# Side-chain swaps in a minibinder against a Methanosarcinaceae acyltransferase

Target, an acyltransferase from Methanosarcinaceae: MTKINKIHNISKAEELFRSCLMKIAKSIFSYKLRRSIYRYLGMKIGKDSFIGSGLEVIDITLANQIILGERVTIAPSATIVVSSGPNKSKLSRIYPRKIEKVIIDDDAWIGTGSILLPGVKIGTMSIVGSGSVVTKDVQPYTIVAGVPAKIIKRIEVDSDENSF

Starting binder: LSAPERAALIDIVIDYLETPDPDDPPNPEADRLLAYMRDVRARGAPPEAFRRAMRALRGFMARNGGR

Structure prediction before any mutation:
Amino acid sequence: MTKINKIHNISKAEELFRSCLMKIAKSIFSYKLRRSIYRYLGMKIGKDSFIGSGLEVIDITLANQIILGERVTIAPSATIVVSSGPNKSKLSRIYPRKIEKVIIDDDAWIGTGSILLPGVKIGTMSIVGSGSVVTKDVQPYTIVAGVPAKIIKRIEVDSDENSF
Amino acid sequence: LSAPERAALIDIVIDYLETPDPDDPPNPEADRLLAYMRDVRARGAPPEAFRRAMRALRGFMARNGGR
């Protein structure tokens, strides 16, 4: 929380520039250039990770709170929410703004159109089904799907165990 | 674009050119472009050099499949 508040000290011109960079990254064809833009914006992106088109980061000035491991796949049109709150609604008295890191570990696969809420950790080798809303951590080697996402099954990594 | 913004865009392009896929064959055009981008960056990305650099990048991407 304290580190995140320091990020909000950027100028309005810089904030606008970063927002424009995200719009470019979302729409360009080259995934390598897209990845470089998100890395500049602050995302930690491990080796051989893929970011599909249309990735929305909320808010983009908090992109440094997003950590992707190696060989992560983010399919198109995903949304990663680092900051969420009801602004000036009277609900803010009950549900204050939440700013929390999102961590996606090695080899995880985030399906098309998925939404990751603040503070979730997606475990290694896990799968988030397309169109899912992830509200809680996903354990390693686990497939989740739905709104809210629920466990569908575990991923077996040893063919001998498939005889179960 | 301000000088910091031009520098930022050059830095993005440098990262893009420095991180090819592991199995990509050597690409002398990319190596030359990287050296050029590094030179532009070292000079503070002055506006005319920056515009030429962005045109060079666009041409490179068109010739190399736009990946």
């Amino acid at each position: 929380m304290t580190k995140i508040n320091k990020i909000h000290n950027i100028s309005k011109a810089e904030e606008l520039f970063r927002s424009c960079l995200m719009k470019i990254a979302k729409s360009i064809f080259s995934y390598k250039l897209r990845r470089s833009i998100y890395r500049y914006l602050g995302m930690k992106i491990g080796k051989d990770s893929f970011i599909g088109s249309g990735l929305e980061v909320i808010d983009i000035t908090l992109a440094n709170q997003i950590i992707l491991g190696e060989r992560v796949t983010i399919a198109p049109s995903a949304t990663i929410v680092v900051s969420s709150g009801p602004n000036k609604s009277k609900l803010s008295r009950i549900y204050p703004r939440k700013i929390e890191k999102v961590i996606i570990d090695d080899d995880a696969w985030i399906g098309t159109g998925s939404i990751l809420l603040p503070g979730v950790k997606i475990g290694t080798m896990s799968i988030v089904g397309s169109g899912s809303v992830v509200t809680k951590d996903v354990q390693p080697y686990t497939i989740v799907a739905g709104v809210p996402a629920k466990i569908i099954k575990r991923i077996e990594v040893d063919s001998d165990e498939n005889s179960f | 674009l301000s000088a910091p913004e031009r520098a930022a865009l050059i830095d993005i392009v440098i990262d893009y050119l420095e991180t090819p896929d592991p199995d990509d064959p050597p690409n002398p055009e990319a190596d030359r472009l990287l050296a050029y981008m590094r030179d532009v960056r070292a000079r503070g990305a002055p506006p005319e050099a920056f515009r030429r650099a962005m045109r060079a990048l666009r041409g490179f991407m068109a010739r190399n499949g736009g990946r």

All structures and outcomes here came from computational prediction rather than measurement, so real binding may differ.

## 1. E5D and G66Q

The first candidate, with binder swaps E5D and G66Q, was predicted to bind more weakly than the starting design, which remained the baseline. In helix 1, D5 lay against target F17 as E5 had, while loop residue 66 still only grazed target F29 and S30. These contacts did not explain the decline.

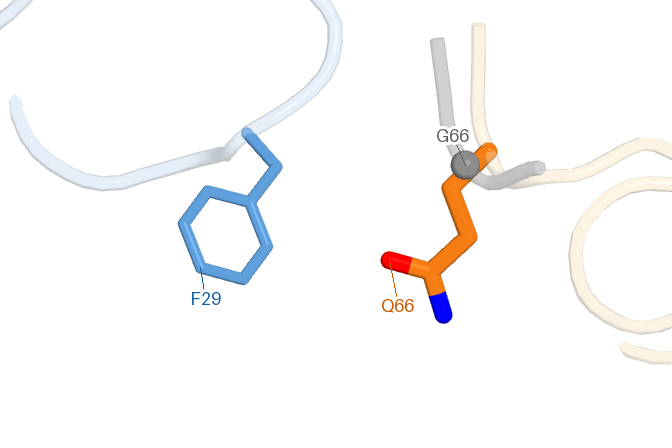
G66Q beside target F29, with the old side chain gray, the new one orange and target residues blue. In every panel, a dashed line is a polar contact in that particular model; the discussion ignores those that don't recur across predictions.

## 2. T19Y

T19Y was predicted to boost binding and became the baseline. This loop threonine had only brushed target K32 and R35. Tyrosine formed a backbone hydrogen bond with target R35, rested against target K47 and hydrogen-bonded to that lysine's backbone. Its longer reach probably supplied an extra anchor.

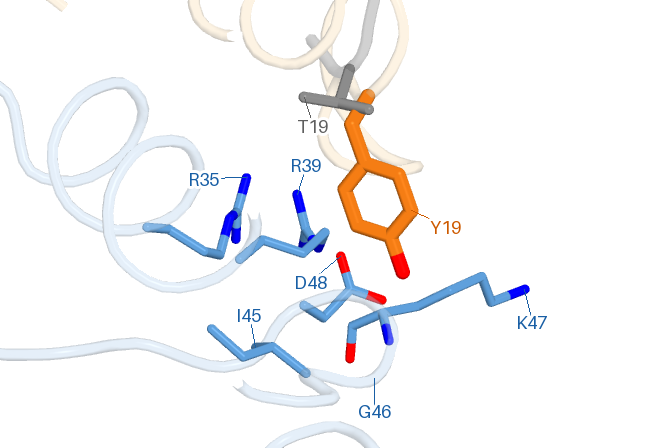
T19Y with target R35, R39, K47 and D48.

## 3. Y16F and Y19F

Together, Y16F and Y19F ranked far worse than the baseline. Y16, in helix 1, had packed against target K32 and L33 and shared a backbone hydrogen bond with target S36, while Y19 had reached target K47. With both hydroxyls removed, the binder could not be placed reliably, and neither swap could be singled out.

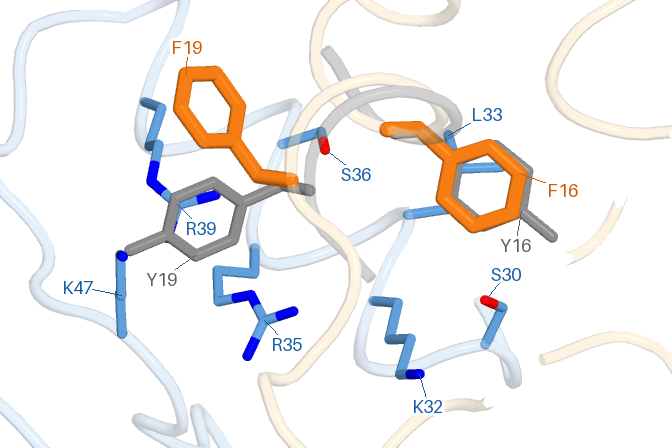
Y16F and Y19F with target K32, L33, S36 and K47.

## 4. D24W

With D24W, the binder was expected to be much weaker. The loop aspartate's salt bridge to target K32 gave way to simple packing, suggesting that an indole was a poor substitute for negative charge. Binder D21 also lost its hydrogen bond to target Y31, and binder P22 its contact with target D48.

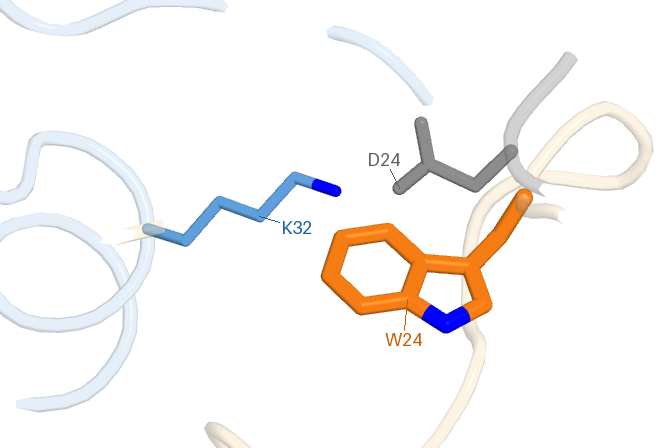
D24W beside target K32.

## 5. A8K and R67Y

Pairing A8K with R67Y was predicted to diminish binding sharply. In helix 1, K8 kept alanine's packing against target F17 and Y40 and added a salt bridge to target E14. At the binder's tail, Y67 leaned on target Y31, giving up a backbone hydrogen bond with target S30 but removing a like charge near target K32. Despite the apparent gains, one or both swaps proved costly.

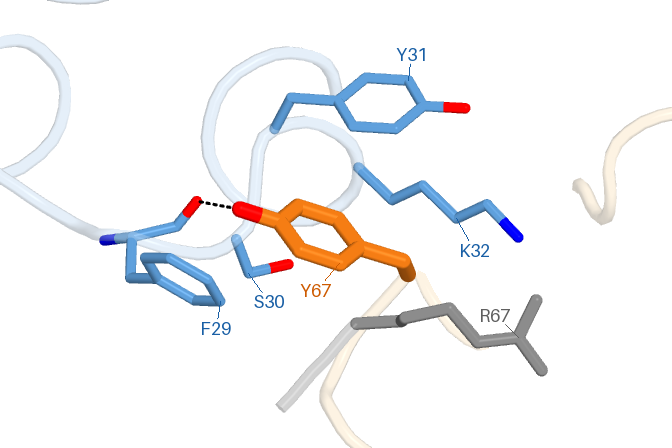
R67Y with target S30, Y31 and K32.

## 6. Y16F

On its own, Y16F ranked far worse. Tyrosine's contacts with target K32, L33 and S36 gave way to an uncertain binding mode. This swap was thus enough to unsettle the current baseline, although those contacts showed no clear need for the hydroxyl.

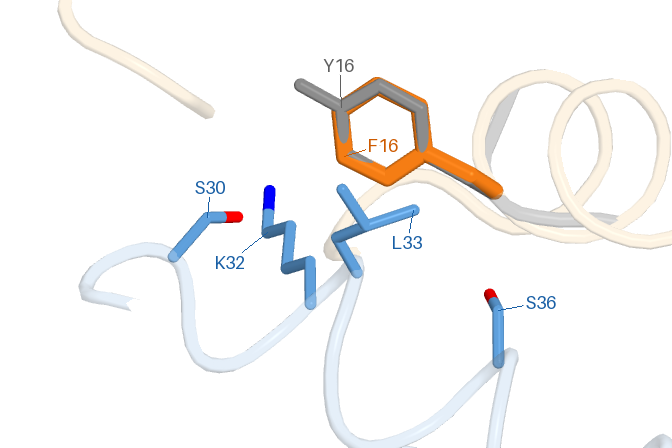
Y16F with target S30, K32, L33 and S36.

## 7. D15T

The D15T candidate was predicted to bind much more weakly. From helix 1, aspartate had hydrogen-bonded to target S36 and formed a salt bridge with target R39. Neutral threonine merely touched the serine. Binder I12 gained a backbone hydrogen bond with that same residue, apparently too little to replace the carboxylate's two interactions.

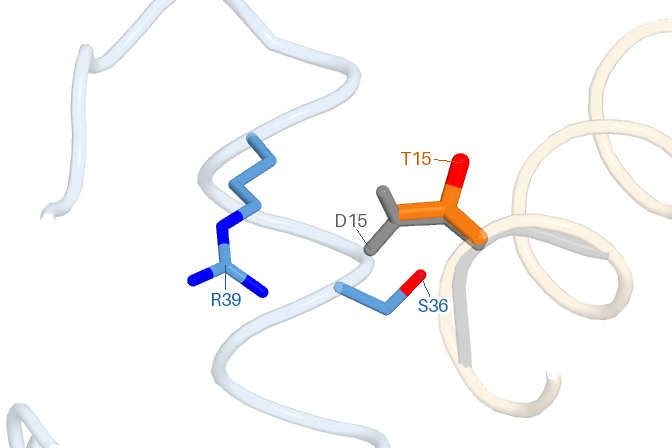
D15T with target S36 and R39.

## 8. E5L, D15L and Y16F

Combining E5L, D15L and Y16F in helix 1 gave what was expected to be a far weaker binder, with no dependable placement on the target. Leucine could not reproduce D15's polar bonds to target S36 and R39, and Y16F had already hurt this baseline alone. Any effect of E5L near target F17 was obscured.

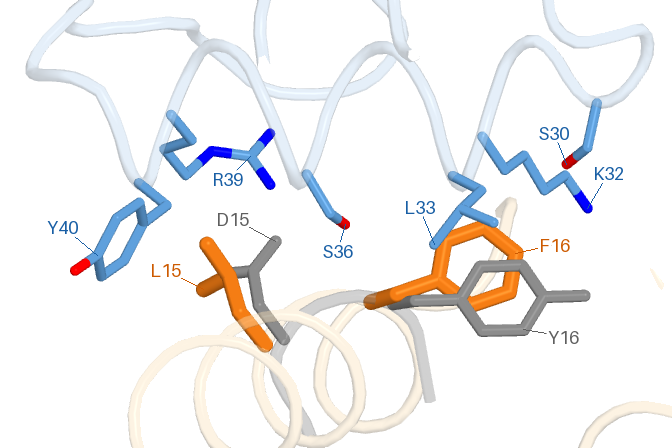
Y16F and D15L, laid onto the earlier design's pose, with target K32, L33, S36 and R39.

## 9. A8Y

A8Y was predicted to diminish binding greatly. Alanine's methyl group had nestled against target F17 and Y40, whereas the tyrosine candidate found no convincing fit. The ring was probably too bulky for a spot where the helix lay close to the target.

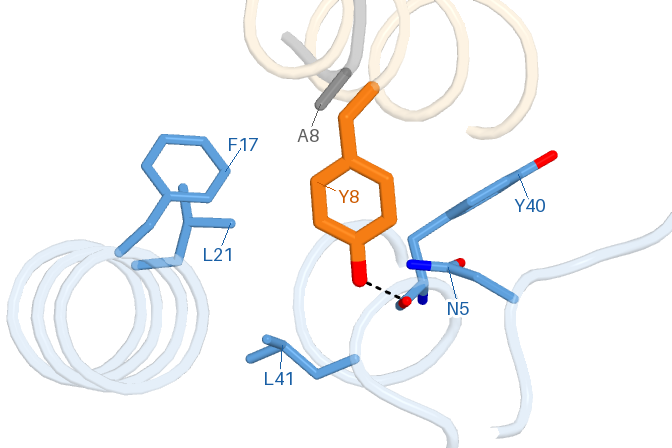
A8Y with target F17, L21 and Y40.

## 10. Y16L and Y19H

The candidate carrying Y16L and Y19H ranked far below the baseline, and its position on the target was unresolved. Leucine removed the flat ring beside target K32 and L33, while histidine shortened the side chain that had reached target K47. Either could have mattered.

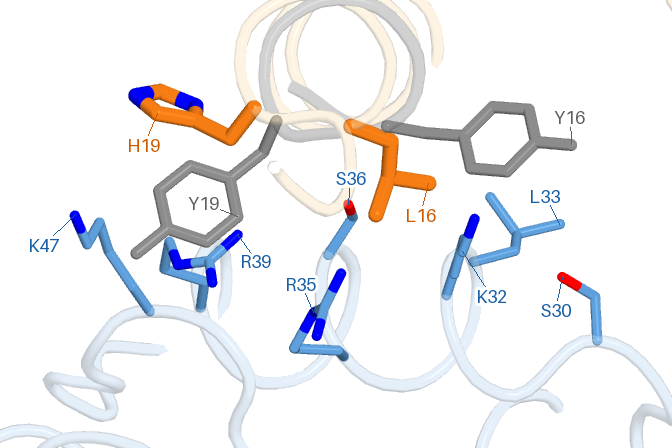
Y16L and Y19H, laid onto the earlier design's pose, with target K32, L33, R35 and K47.

## 11. Y16L and R67Y

Much weaker binding was predicted for Y16L with R67Y. No trustworthy arrangement replaced Y16's packing on target K32 and L33 or R67's backbone hydrogen bond with target S30. Both swaps had appeared in earlier losing pairs, but neither had been tested alone.

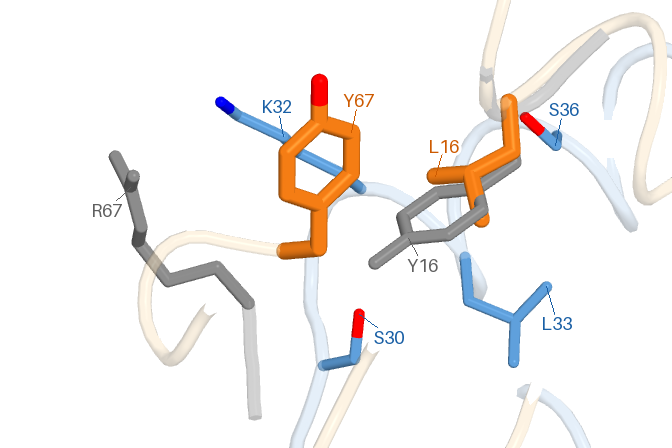
Y16L and R67Y with target S30, K32, L33 and S36.

## 12. Y16F, P22S and D31E

Y16F, P22S and D31E together were predicted to bind far more tightly, and all three entered the baseline. F16 retained tyrosine's contacts with target K32, L33 and S36. In the loop, P22 had only rested against target D48, whereas S22 hydrogen-bonded to it through both backbone and side chain. Position 31, in helix 2, stayed clear of the target, and binder D21 lost its salt bridge to target K32.

Serine offers an amide hydrogen and a hydroxyl that proline lacks, a plausible but unisolated source of the gain. The effect of Y16F evidently depended on the surrounding sequence.

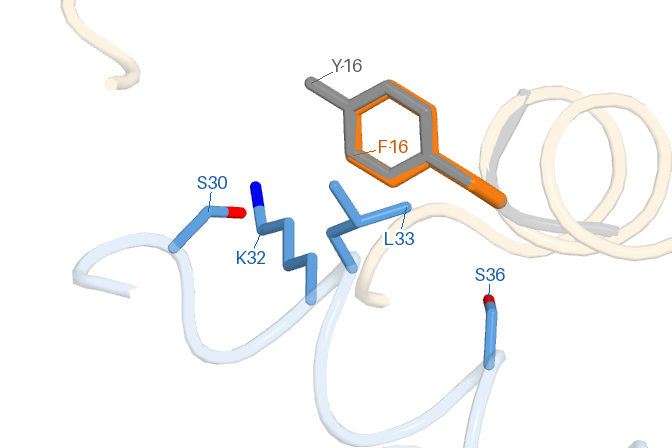
Y16F with target S30, K32, L33 and S36.

## 13. F16K, D24Y and R67K

The swaps F16K, D24Y and R67K ranked far worse, leaving the binding mode in doubt. Lysine replaced the ring beside target K32 and L33 with a positive charge, and tyrosine removed D24's salt bridge to that target lysine. Both seemed ill suited to this basic patch. R67 had been touching target F29, but its swap could not be judged separately.

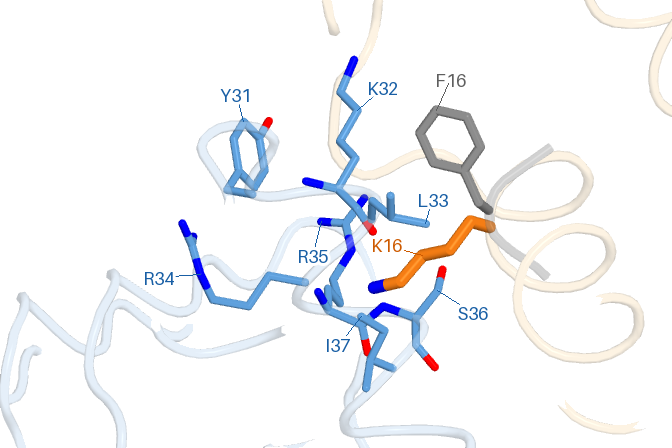
F16K, laid onto the earlier design's pose, with target K32, L33, R35 and S36.

## 14. S22Y

S22Y was expected to make a much weaker binder. The backbone hydrogen bond with target D48 survived, but the side-chain bond disappeared, suggesting that the hydroxyl needed to sit on a short side chain. Binder D21 now touched target D48 and binder R67 approached target K32, both like-charge pairings.

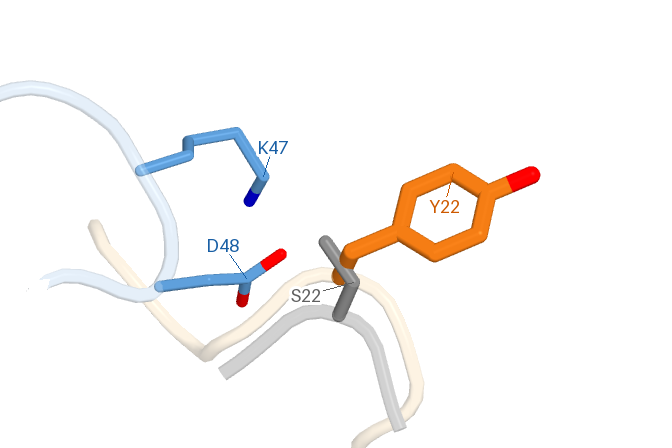
S22Y with target K47 and D48.

## 15. Y19T and L57F

Y19T with L57F was predicted to boost binding, and the pair joined the baseline. By this stage Y19 only skimmed target R35 and R39. The restored threonine made a backbone hydrogen bond with the first and a hydrogen bond to the second. In helix 3, F57 reached target L33, where leucine had made no lasting contact. Either swap could have helped, and the preferred residue at 19 seemed to depend on the rest of the loop.

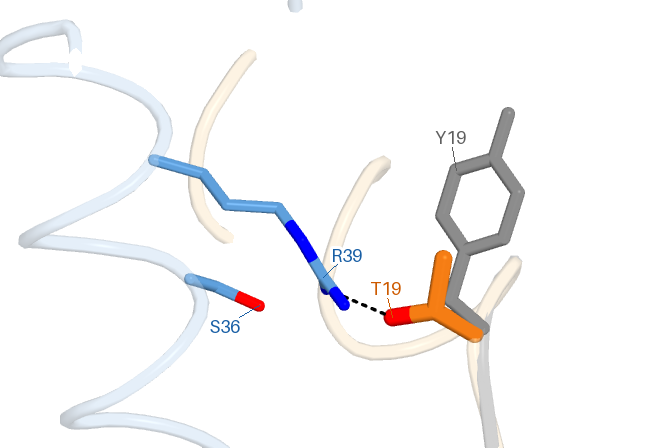
Y19T with target S36 and R39.

## 16. D21F, S22K and D24N

A large drop in binding was predicted for D21F, S22K and D24N, and no reliable complex emerged. D21 had hydrogen-bonded to target Y31 and paired with target R35, D24 had paired with target K32, and S22 had bonded to target D48. Losing two carboxylates and a hydroxyl probably dismantled the loop's polar network.

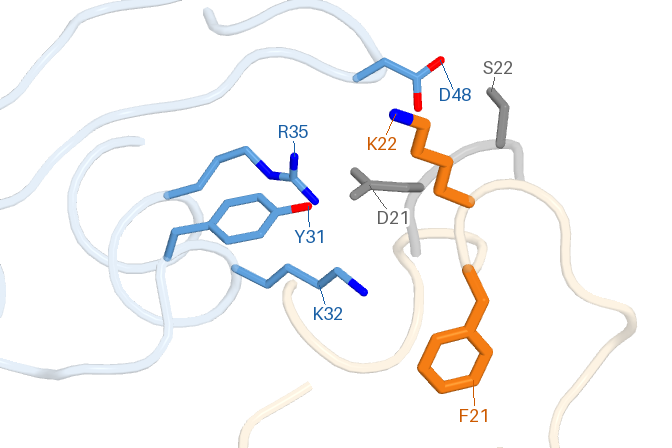
D21F and S22K, laid onto the earlier design's pose, with target Y31, K32, R35 and D48.

## 17. S22Q and F57H

With S22Q and F57H, the candidate was predicted to bind more weakly. Glutamine kept only the backbone hydrogen bond with target D48, and the smaller, more polar histidine scarcely reached target L33. Either lost contact could have contributed.

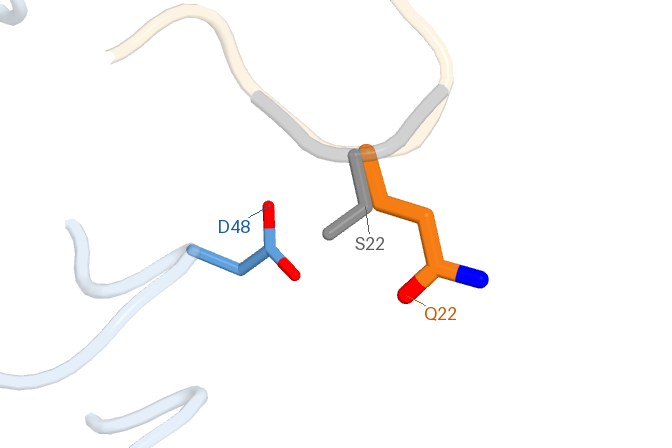
S22Q beside target D48.

## 18. F16Y and T19S

F16Y with T19S ranked about level with the baseline, which was retained. Y16 matched phenylalanine's contacts with target K32, L33 and S36, and S19 preserved threonine's hydrogen bonds with target R35 and R39. An aromatic ring and a small hydroxyl residue appeared sufficient here.

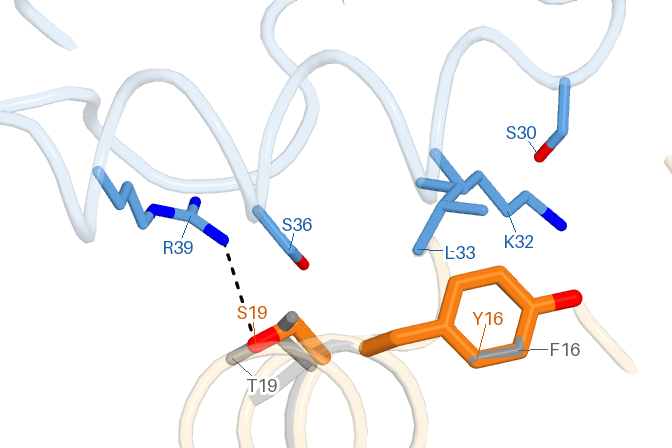
F16Y and T19S with target K32, L33, S36 and R39.

## 19. A8V and F57Y

A8V plus F57Y was expected to be a far weaker binder. Valine still touched target F17 and Y40, but Y57 made only glancing contact with target L33. Binder R67 gained a backbone hydrogen bond with target S30. Crowding by branched valine, its lower helix propensity or the lost packing at 57 could each have been responsible.

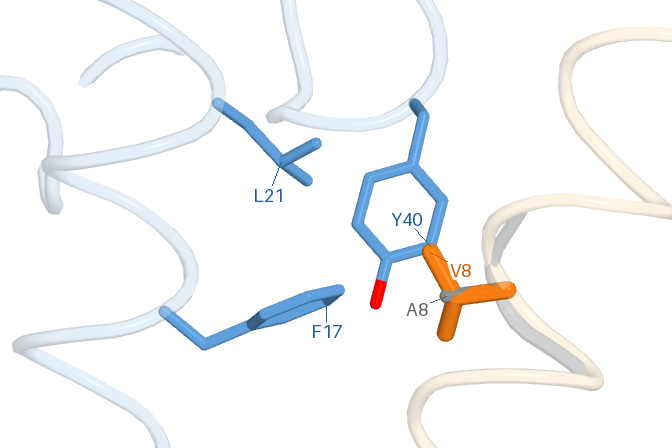
A8V with target F17, L21 and Y40.

## The final design

Candidate 15 was the best overall, with a confidently modelled interface and much tighter predicted binding than the start. It differed by Y16F, P22S, D31E and L57F, with T19 back in place.

Final binder: LSAPERAALIDIVIDFLETPDSDDPPNPEAERLLAYMRDVRARGAPPEAFRRAMRAFRGFMARNGGR

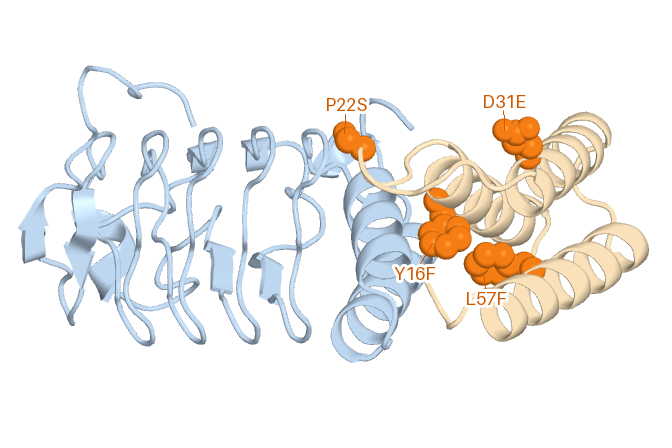
The final complex, with the target pale blue, the binder pale orange and side chains that differ from the start as orange spheres.

## What the predictions favor

Along binder helix 1, the predictions favor a small alanine at 8 against target F17 and Y40, a carboxylate at 15 for target S36 and R39, and an aromatic ring at 16 against target K32 and L33. Binder I12, never varied, supplies hydrophobic packing against target L21, I37 and Y40. From helix 3, phenylalanine at 57 adds contact with target L33.

In the loop, they favor short polar side chains: threonine or serine at 19 for target R35 and R39, serine at 22 for target D48, and aspartates at 21 and 24 for target R35 and K32.

They disfavor bulk at 8, longer side chains in place of S22, and loss of negative charge at 15 or 24. Nonaromatic residues at 16 and polar rings at 57 also fared poorly, though only alongside other swaps. The preferences at 16 and 19 shifted with context, so swaps there are best judged together with the rest of the loop.